Side-chain recognition in a minibinder for a bacterial YbaK domain

The target is a bacterial YbaK/aminoacyl-tRNA synthetase-associated domain-containing protein.

Target sequence: MSDHPVFDVLCDLLTTSGARFRVLEHPAEGKSDVIAAIRGTRPEQGAKAMLCTFKDGGGSTALAVIPGHLKIDFRKVADAVGRRKATLAPPDVAATVTRCVMGAVPPFVFDGNVTLVVDPALVERNDEIAFNAGRLDRSVVLDSADYVRIARPLLADITRPEAADGDALAG

Starting binder sequence: MEELARMLRRGKFTKKARIMAHNLAQSDRESAREVLRLLEELAERARRSGNEEIYRDARFLIRQVRALLASQ

Predicted starting complex, target first:
Amino acid sequence: MSDHPVFDVLCDLLTTSGARFRVLEHPAEGKSDVIAAIRGTRPEQGAKAMLCTFKDGGGSTALAVIPGHLKIDFRKVADAVGRRKATLAPPDVAATVTRCVMGAVPPFVFDGNVTLVVDPALVERNDEIAFNAGRLDRSVVLDSADYVRIARPLLADITRPEAADGDALAG
Amino acid sequence: MEELARMLRRGKFTKKARIMAHNLAQSDRESAREVLRLLEELAERARRSGNEEIYRDARFLIRQVRALLASQ
């Protein structure tokens, strides 16, 4: 019996794709603000993956991925995928779709019915990203360019505003 | 593609421009090559004018687009 099929599939994918990554073993922890200290990574490197459902979606879902220090904007998620009113998927739906317990969902989709949407803040100015890899006691630290290359996400602005002096180049 | 080029000529390297560049670079190899050319031009202008933030953002995105091109 495969005890951790998502972890196994992910590691196989990364290996066969020639990705630069490493696996960290740690005590089980799913909370993004806690796990960063355990990993020894910055919170903004953490990929926080949240499965979203839509009022008008008829069963379609999106995996929204943002940096661990930011908060999701569900209106922006819905807009990014052309849907109405996004909400966090109920836990049983998330477990069924992702095959992961809460907090262990990696920022990858393995099912064509799930749209992967990533806020570019995750992959900007971070050479590596970190995430729980289908189990609460294992993380992956992955080269951010390899992540984009392999996962092929739809990039979209899906986070709530942080402090007012963010990117000064915004017009 | 033309919208991205117009934004970059105006000196706008906003989150919107960066998203557009990423998504265009993923659409096909020809688009990735054109995005790369635009970003390299932007990076050089930023370097000459001493705009360190634009330079860093452009160089980071260039690395991402080069990885996409190398995998094809």
């Amino acid at each position: 019996m495969s005890d951790h099929p998502v972890f196994d599939v992910l590691c196989d994918l990364l290996t066969t794709s020639g990705a630069r990554f490493r696996v960290l073993e740690h005590p089980a922890e799913g909370k993004s603000d806690v796990i960063a200290a355990i990993r020894g990574t910055r919170p903004e490197q953490g990929a926080k993956a949240m499965l979203c459902t839509f009022k008008d979606g008829g069963g379609s879902t999106a995996l929204a991925v943002i940096p661990g220090h930011l908060k999701i904007d569900f209106r922006k998620v819905a807009d990014a995928v052309g849907r109405r009113k996004a909400t966090l998927a109920p836990p049983d739906v998330a477990a069924t779709v992702t095959r992961c317990v809460m907090g262990a969902v990696p920022p990858f989709v393995f099912d064509g019915n799930v749209t992967l949407v990533v806020d570019p803040a995750l992959v900007e100015r971070n050479d590596e990203i970190a995430f729980n890899a289908g189990r609460l006691d294992r993380s992956v630290v992955l080269d951010s360019a390899d992540y984009v290359r392999i996962a092929r996400p739809l990039l979209a602005d899906i986070t709530r505003p942080e402090a007012a002096d963010g990117d000064a180049l915004a017009g | 593609m033309e919208e991205l080029a117009r934004m970059l000529r105006r000196g706008k390297f906003t989150k919107k421009a960066r998203i557009m560049a990423h998504n265009l670079a993923q659409s096909d190899r020809e688009s990735a090559r054109e995005v790369l050319r635009l970003l390299e031009e932007l990076a050089e202008r930023a370097r000459r004018s001493g705009n360190e933030e634009i330079y860093r953002d452009a160089r980071f995105l260039i690395r991402q687009v080069r990885a996409l091109l190398a995998s094809q």

All structures and effects described here come from computation, and none has been confirmed by experiment.

The first design puts leucine in place of the binder's Ile19, and it is predicted to bind worse than the starting sequence, which remains the incumbent, or best design so far. Ile19, on the binder's second helix, rests against the target's Pro120, Ala156 and Asp157. With leucine, the complex cannot be modelled reliably. The two side chains are equal in size but branch at different carbons, so this site may be sensitive to shape.

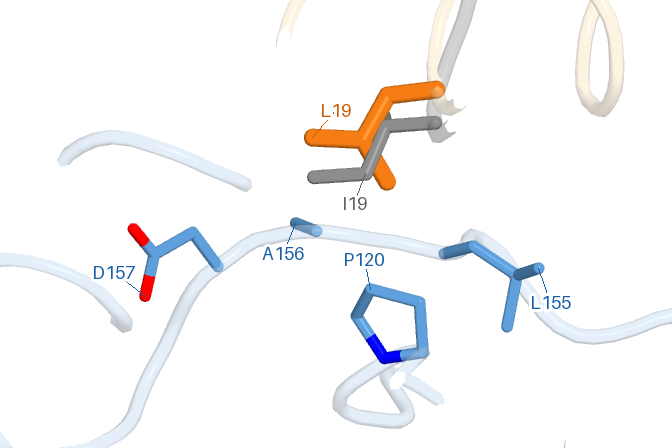
Leucine in place of Ile19 near target Pro120, Ala156 and Asp157, with the old side chain in gray, the new one in orange and target residues in blue. These views use one predicted model apiece and draw its polar contacts as dashes; a bond that most other predictions lack is treated as absent in the text.

With lysine in place of the binder's Arg18 and glutamate in place of its Gln64, computed binding goes down. In the incumbent, Arg18 forms a salt bridge with target Glu124, while Gln64, on the fourth helix, touches target Ala145. The mutant has no dependable placement. Lysine might make a poorer bridge, or glutamate might bring unwelcome charge to a nonpolar patch, but the two effects cannot be separated.

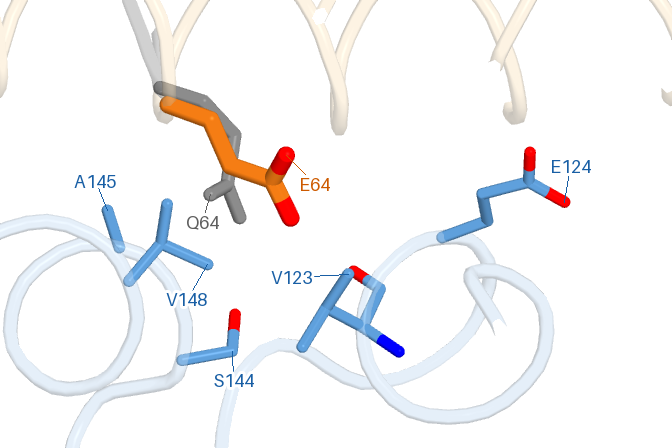
Glutamate in place of Gln64, with target Val123, Glu124, Ala145 and Val148.

Asparagine in place of the binder's Gln64 leaves computed binding about the same. The shorter amide trades target Ala145 for Val148. Elsewhere, binder His22 gains a hydrogen bond to the backbone of target Pro153, and binder Leu68 loses touch with target Arg149. Gains and losses appear to balance, and the incumbent stands.

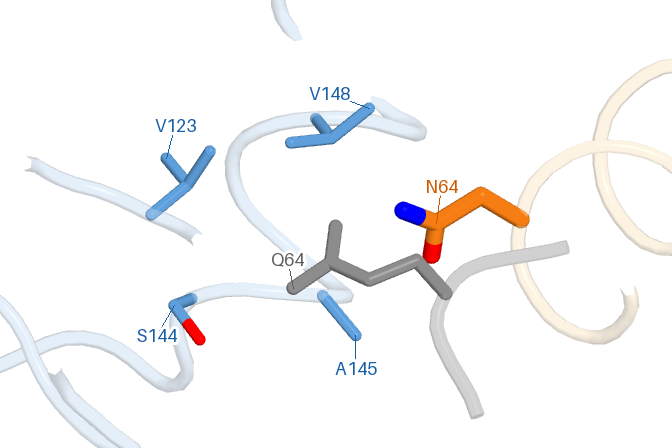
Asparagine in place of Gln64, with target Val123, Ala145 and Val148.

A design with arginine in place of the binder's Gln26 is predicted to bind far better and becomes the incumbent. Glutamine already hydrogen-bonds to the target loop at Arg152 and Pro153. Arginine preserves these links, adds a hydrogen bond to the backbone of Arg152, and lies along Pro153 and Leu154. Its long stem and hydrogen-donating tip plausibly suit a loop offering both nonpolar surface and backbone carbonyls. Binder Gln64 and Leu68 also shift onto target Val148.

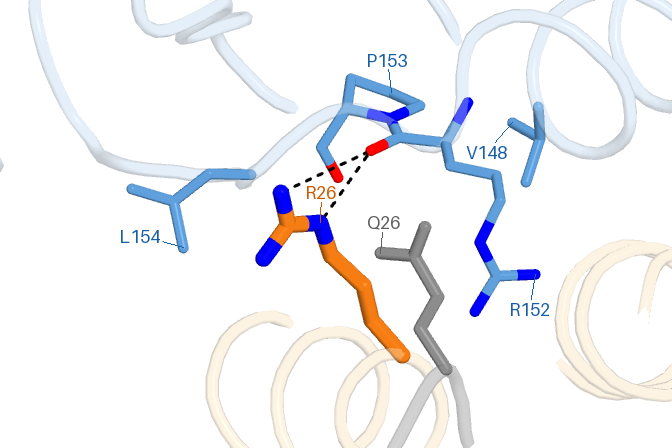
Arginine in place of Gln26, with target Arg152, Pro153 and Leu154.

For tyrosine in place of the binder's Ser71, the predicted effect is negative, and serine stays. Near the end of the fourth helix, serine sits against target Arg149 and hydrogen-bonds to target Arg152. An aromatic ring can stack with arginine, but this one only grazes the pair, suggesting that it is poorly placed to replace the serine's contacts.

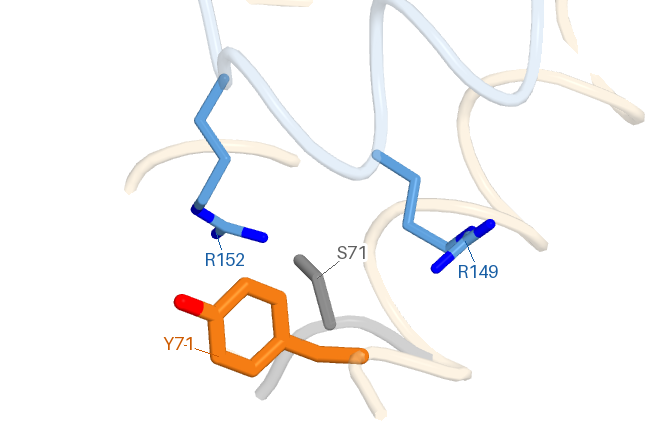
Tyrosine in place of Ser71, with target Arg149 and Arg152.

Phenylalanine in place of the binder's His22 makes no real difference to computed binding, so the incumbent is unchanged. Histidine touches target Leu155 and hydrogen-bonds to the backbone of target Pro153. Phenylalanine gives up that bond but spreads across Val148, Pro153 and Leu155, while binder Leu68 loses its contacts with target Val148 and Arg152. The wider nonpolar contact seems only to offset these losses.

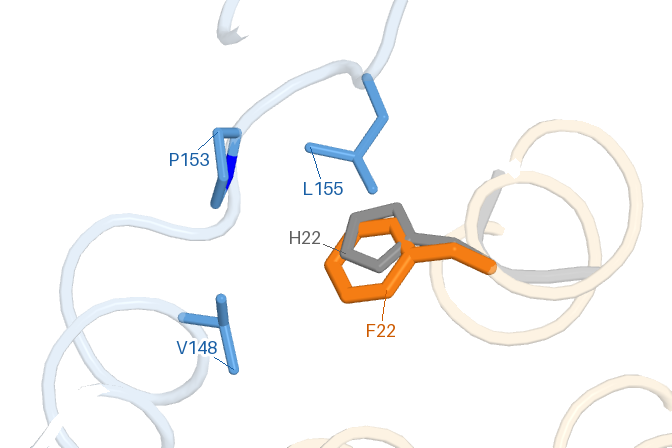
Phenylalanine in place of His22, with target Val148, Pro153 and Leu155.

When phenylalanine in place of the binder's His22 is joined by alanine in place of its Phe60, computed binding goes up, and both mutations enter the incumbent. Phe22 covers the same patch as before. Phe60 lies over the target's polar stretch from Glu124 to Asp127, whereas alanine hardly reaches Glu124. Binder Ala67 gains contact with target Val148, although binder Glu53 loses its salt bridge to target Arg125. Since Phe22 alone is neutral, the gain points to Ala60, by itself or together with Phe22. Removing a bulky ring from polar surface may let the fourth helix settle more comfortably.

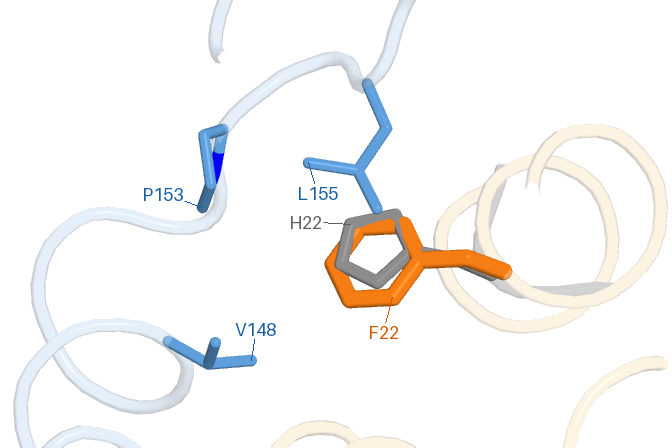
Phenylalanine in place of His22, with target Val148, Pro153 and Leu155.

Arginine in place of the binder's Lys15, together with tyrosine in place of its Arg63, has a strongly negative predicted effect, and neither is kept. Lys15 bridges target Asp119 and Asp157. Arg63 bridges target Asp127 and Asp143 and hydrogen-bonds to Ser144. No trustworthy arrangement emerges for the mutant. Tyrosine removes a positive charge from acidic surroundings and arginine reshapes another, so either could be responsible.

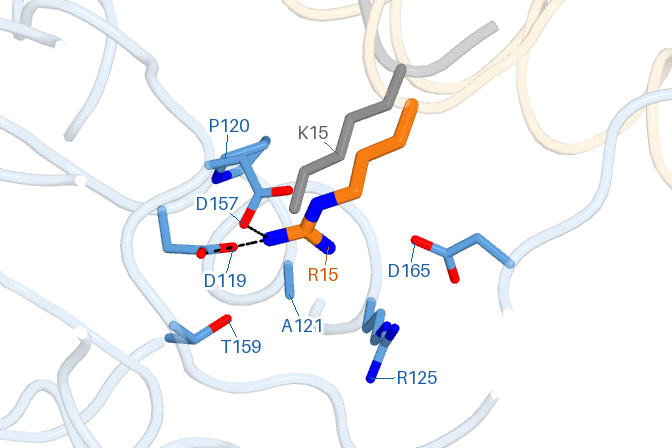
Arginine in place of Lys15, with target Asp119, Pro120 and Asp157.

Computed binding is essentially unchanged with alanine in place of the binder's Ser27, and the incumbent holds. Although it neighbours Arg26 on the second helix, neither residue makes lasting contact with the target, which probably explains the indifference.

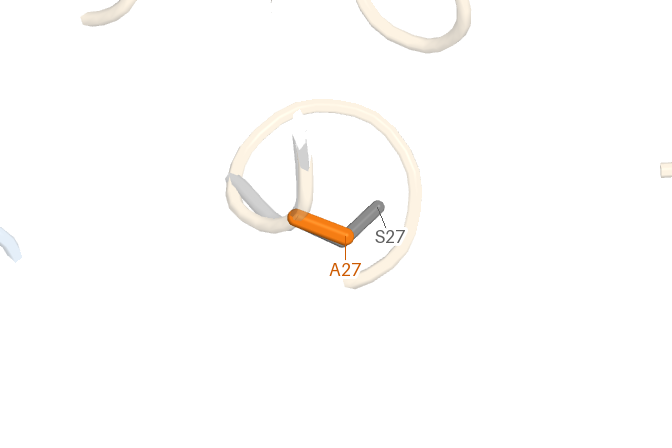
Alanine in place of Ser27, with no target residue close enough to be drawn.

With tryptophan in place of Phe22, the binder is predicted to bind far worse, and the mutation is dropped. The larger ring still touches target Val148 and Leu155, reaches Arg152 and hydrogen-bonds to the backbone of Pro153. However, the binder moves: its Lys15 loses the bridge to target Asp119, and its Arg18 no longer lies against target Glu124. A site that accepts histidine and phenylalanine seems to take a fused ring only at the expense of contacts along the helix.

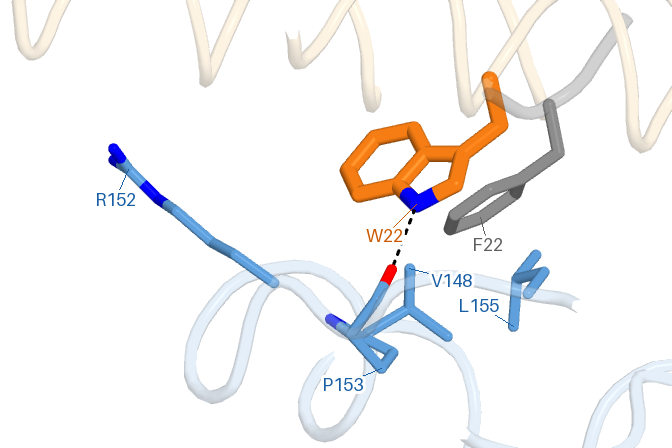
Tryptophan in place of Phe22, with target Val148, Arg152, Pro153 and Leu155.

Phenylalanine in place of the binder's Arg26 sends computed binding sharply down, so arginine remains. The hydrogen bonds to target Arg152 and Pro153 disappear, and the ring meets Val148 instead. The binder shifts, carrying its Phe22 away from target Val148 and Pro153 toward Pro120 and Glu124. Unlike glutamine and arginine, phenylalanine has no side-chain donor, which suggests that hydrogen bonding here helps hold the helix in register.

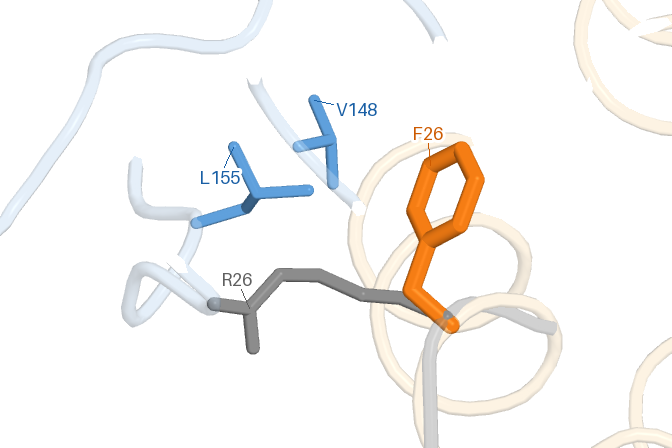
Phenylalanine in place of Arg26 near target Val148 and Leu155, with the old binder laid onto the new pose.

The predicted effect of aspartate in place of the binder's Asn23 and lysine in place of its Arg63 is strongly negative, leaving the incumbent as it is. Asparagine hydrogen-bonds to the backbone of target Leu155, while aspartate, which cannot donate a hydrogen to a carbonyl, scarcely contacts that residue. Lysine retains the bridge to target Asp127 but loses Asp143, Ser144 and Ala145. The binder is displaced, and its Arg26 loses its bonds to target Arg152. This design alone cannot apportion the loss.

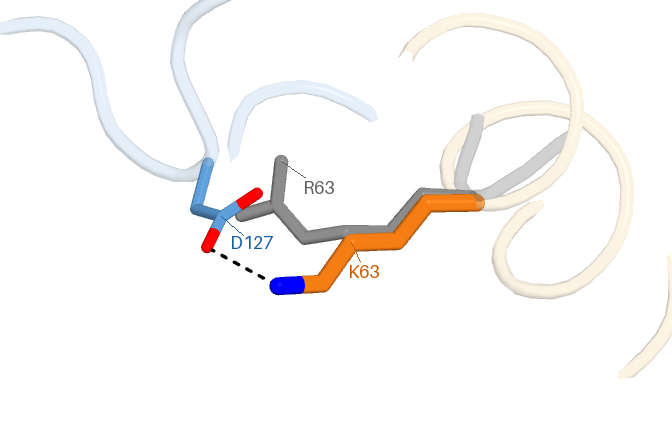
Lysine in place of Arg63 near target Asp127, with the old binder laid onto the new pose.

Asparagine in place of the binder's Gln64, now alongside Phe22, Arg26 and Ala60, is predicted to bind better and gives a new incumbent. Both amides hydrogen-bond to the backbone of target Val123, but asparagine also nestles against Val148. Binder Ala60 now meets target Glu124, and binder Ser71 leans on target Arg152. The shorter side chain may allow a closer fit. The same mutation is neutral in the starting sequence, so its value appears to depend on its surroundings.

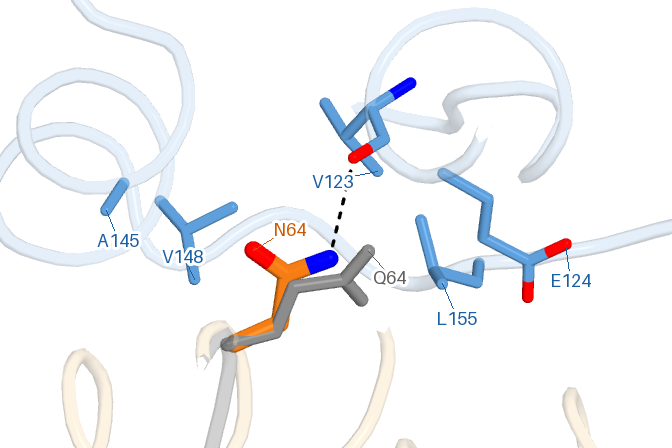
Asparagine in place of Gln64, with target Val123, Glu124 and Val148.

Computed binding goes down steeply with arginine in place of the binder's Lys15 and tyrosine in place of its Ala67, and the pair is discarded. In the incumbent, Lys15 spans target Asp119 and Asp157, and Ala67 fits against the target helix at Ala145, Val148 and Arg149. The mutant's placement is uncertain. Tyrosine could well be too large for that space, but Arg15 is also suspect, since it appears in both this and an earlier unfavorable pair without being tested alone.

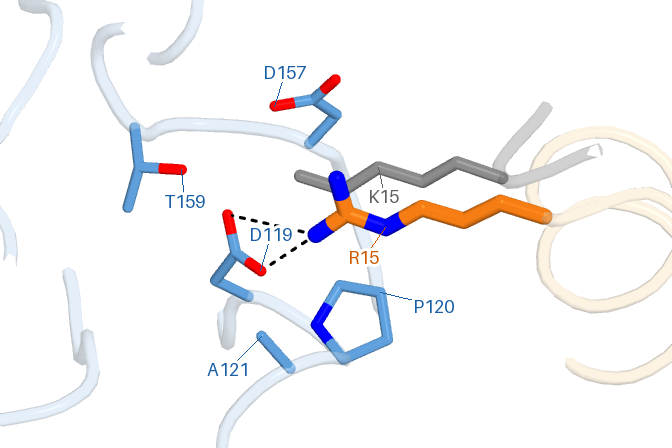
Arginine in place of Lys15, with target Asp119, Pro120 and Asp157.

Lysine in place of the binder's Arg63 and glycine in place of its Ser71 leave computed binding roughly level, and the incumbent is retained. Lysine keeps the contacts with target Asp127 and Ala145 but loses a hydrogen bond to the backbone of Val123. Glycine largely lets go of target Arg149 and Arg152, while binder Gln72 comes to rest on Arg152, perhaps compensating. The tolerance of Lys63 hints that Asp23 is the more damaging mutation in the earlier pair, though the backgrounds differ.

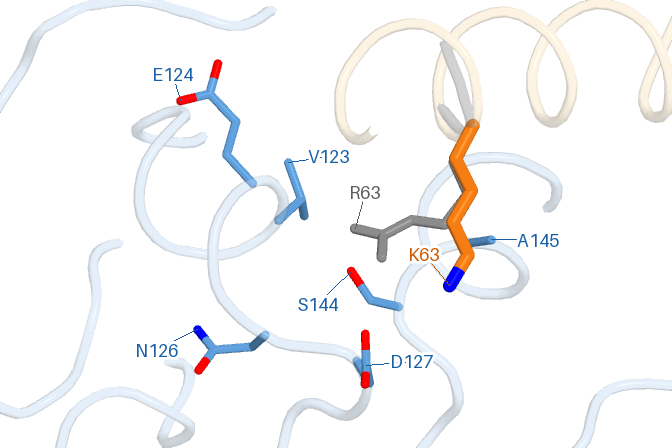
Lysine in place of Arg63, with target Val123, Asp127 and Ala145.

The best design overall carries Phe22, Arg26, Ala60 and Asn64. It is predicted to bind far better than the starting sequence, with a confidently modelled interface.

Final binder sequence: MEELARMLRRGKFTKKARIMAFNLARSDRESAREVLRLLEELAERARRSGNEEIYRDARALIRNVRALLASQ

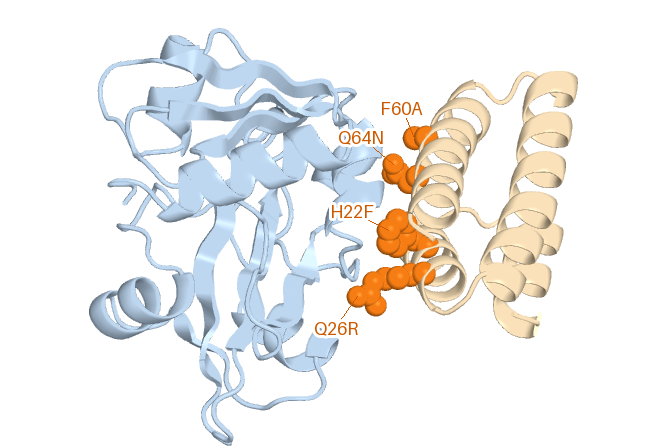
The whole final complex, with the target in pale blue, the binder in pale orange and side chains that differ from the start as orange spheres.

On the binder's second helix, the predictions favor arginine at position 26, bonded to the backbone of target Arg152 and Pro153, and a single ring at 22 over target Val148, Pro153 and Leu155. They also support keeping isoleucine at 19 against target Pro120. Less directly, they favor asparagine at 23 for the backbone of target Leu155, lysine at 15 for target Asp119 and Asp157, and arginine at 18 for target Glu124.

On the fourth helix, the predictions favor compact side chains: alanine at 60, asparagine at 64 between target Val123 and Val148, a small residue at 71 and probably alanine at 67. Position 63 appears to want a positive charge facing target Asp127. The mutations to avoid are leucine at 19, tryptophan at 22, phenylalanine at 26 and tyrosine at 71. Arginine at 15, lysine at 18, acidic residues at 23 or 64 and tyrosine at 63 or 67 also call for caution, although their negative predicted effects come only from paired mutations.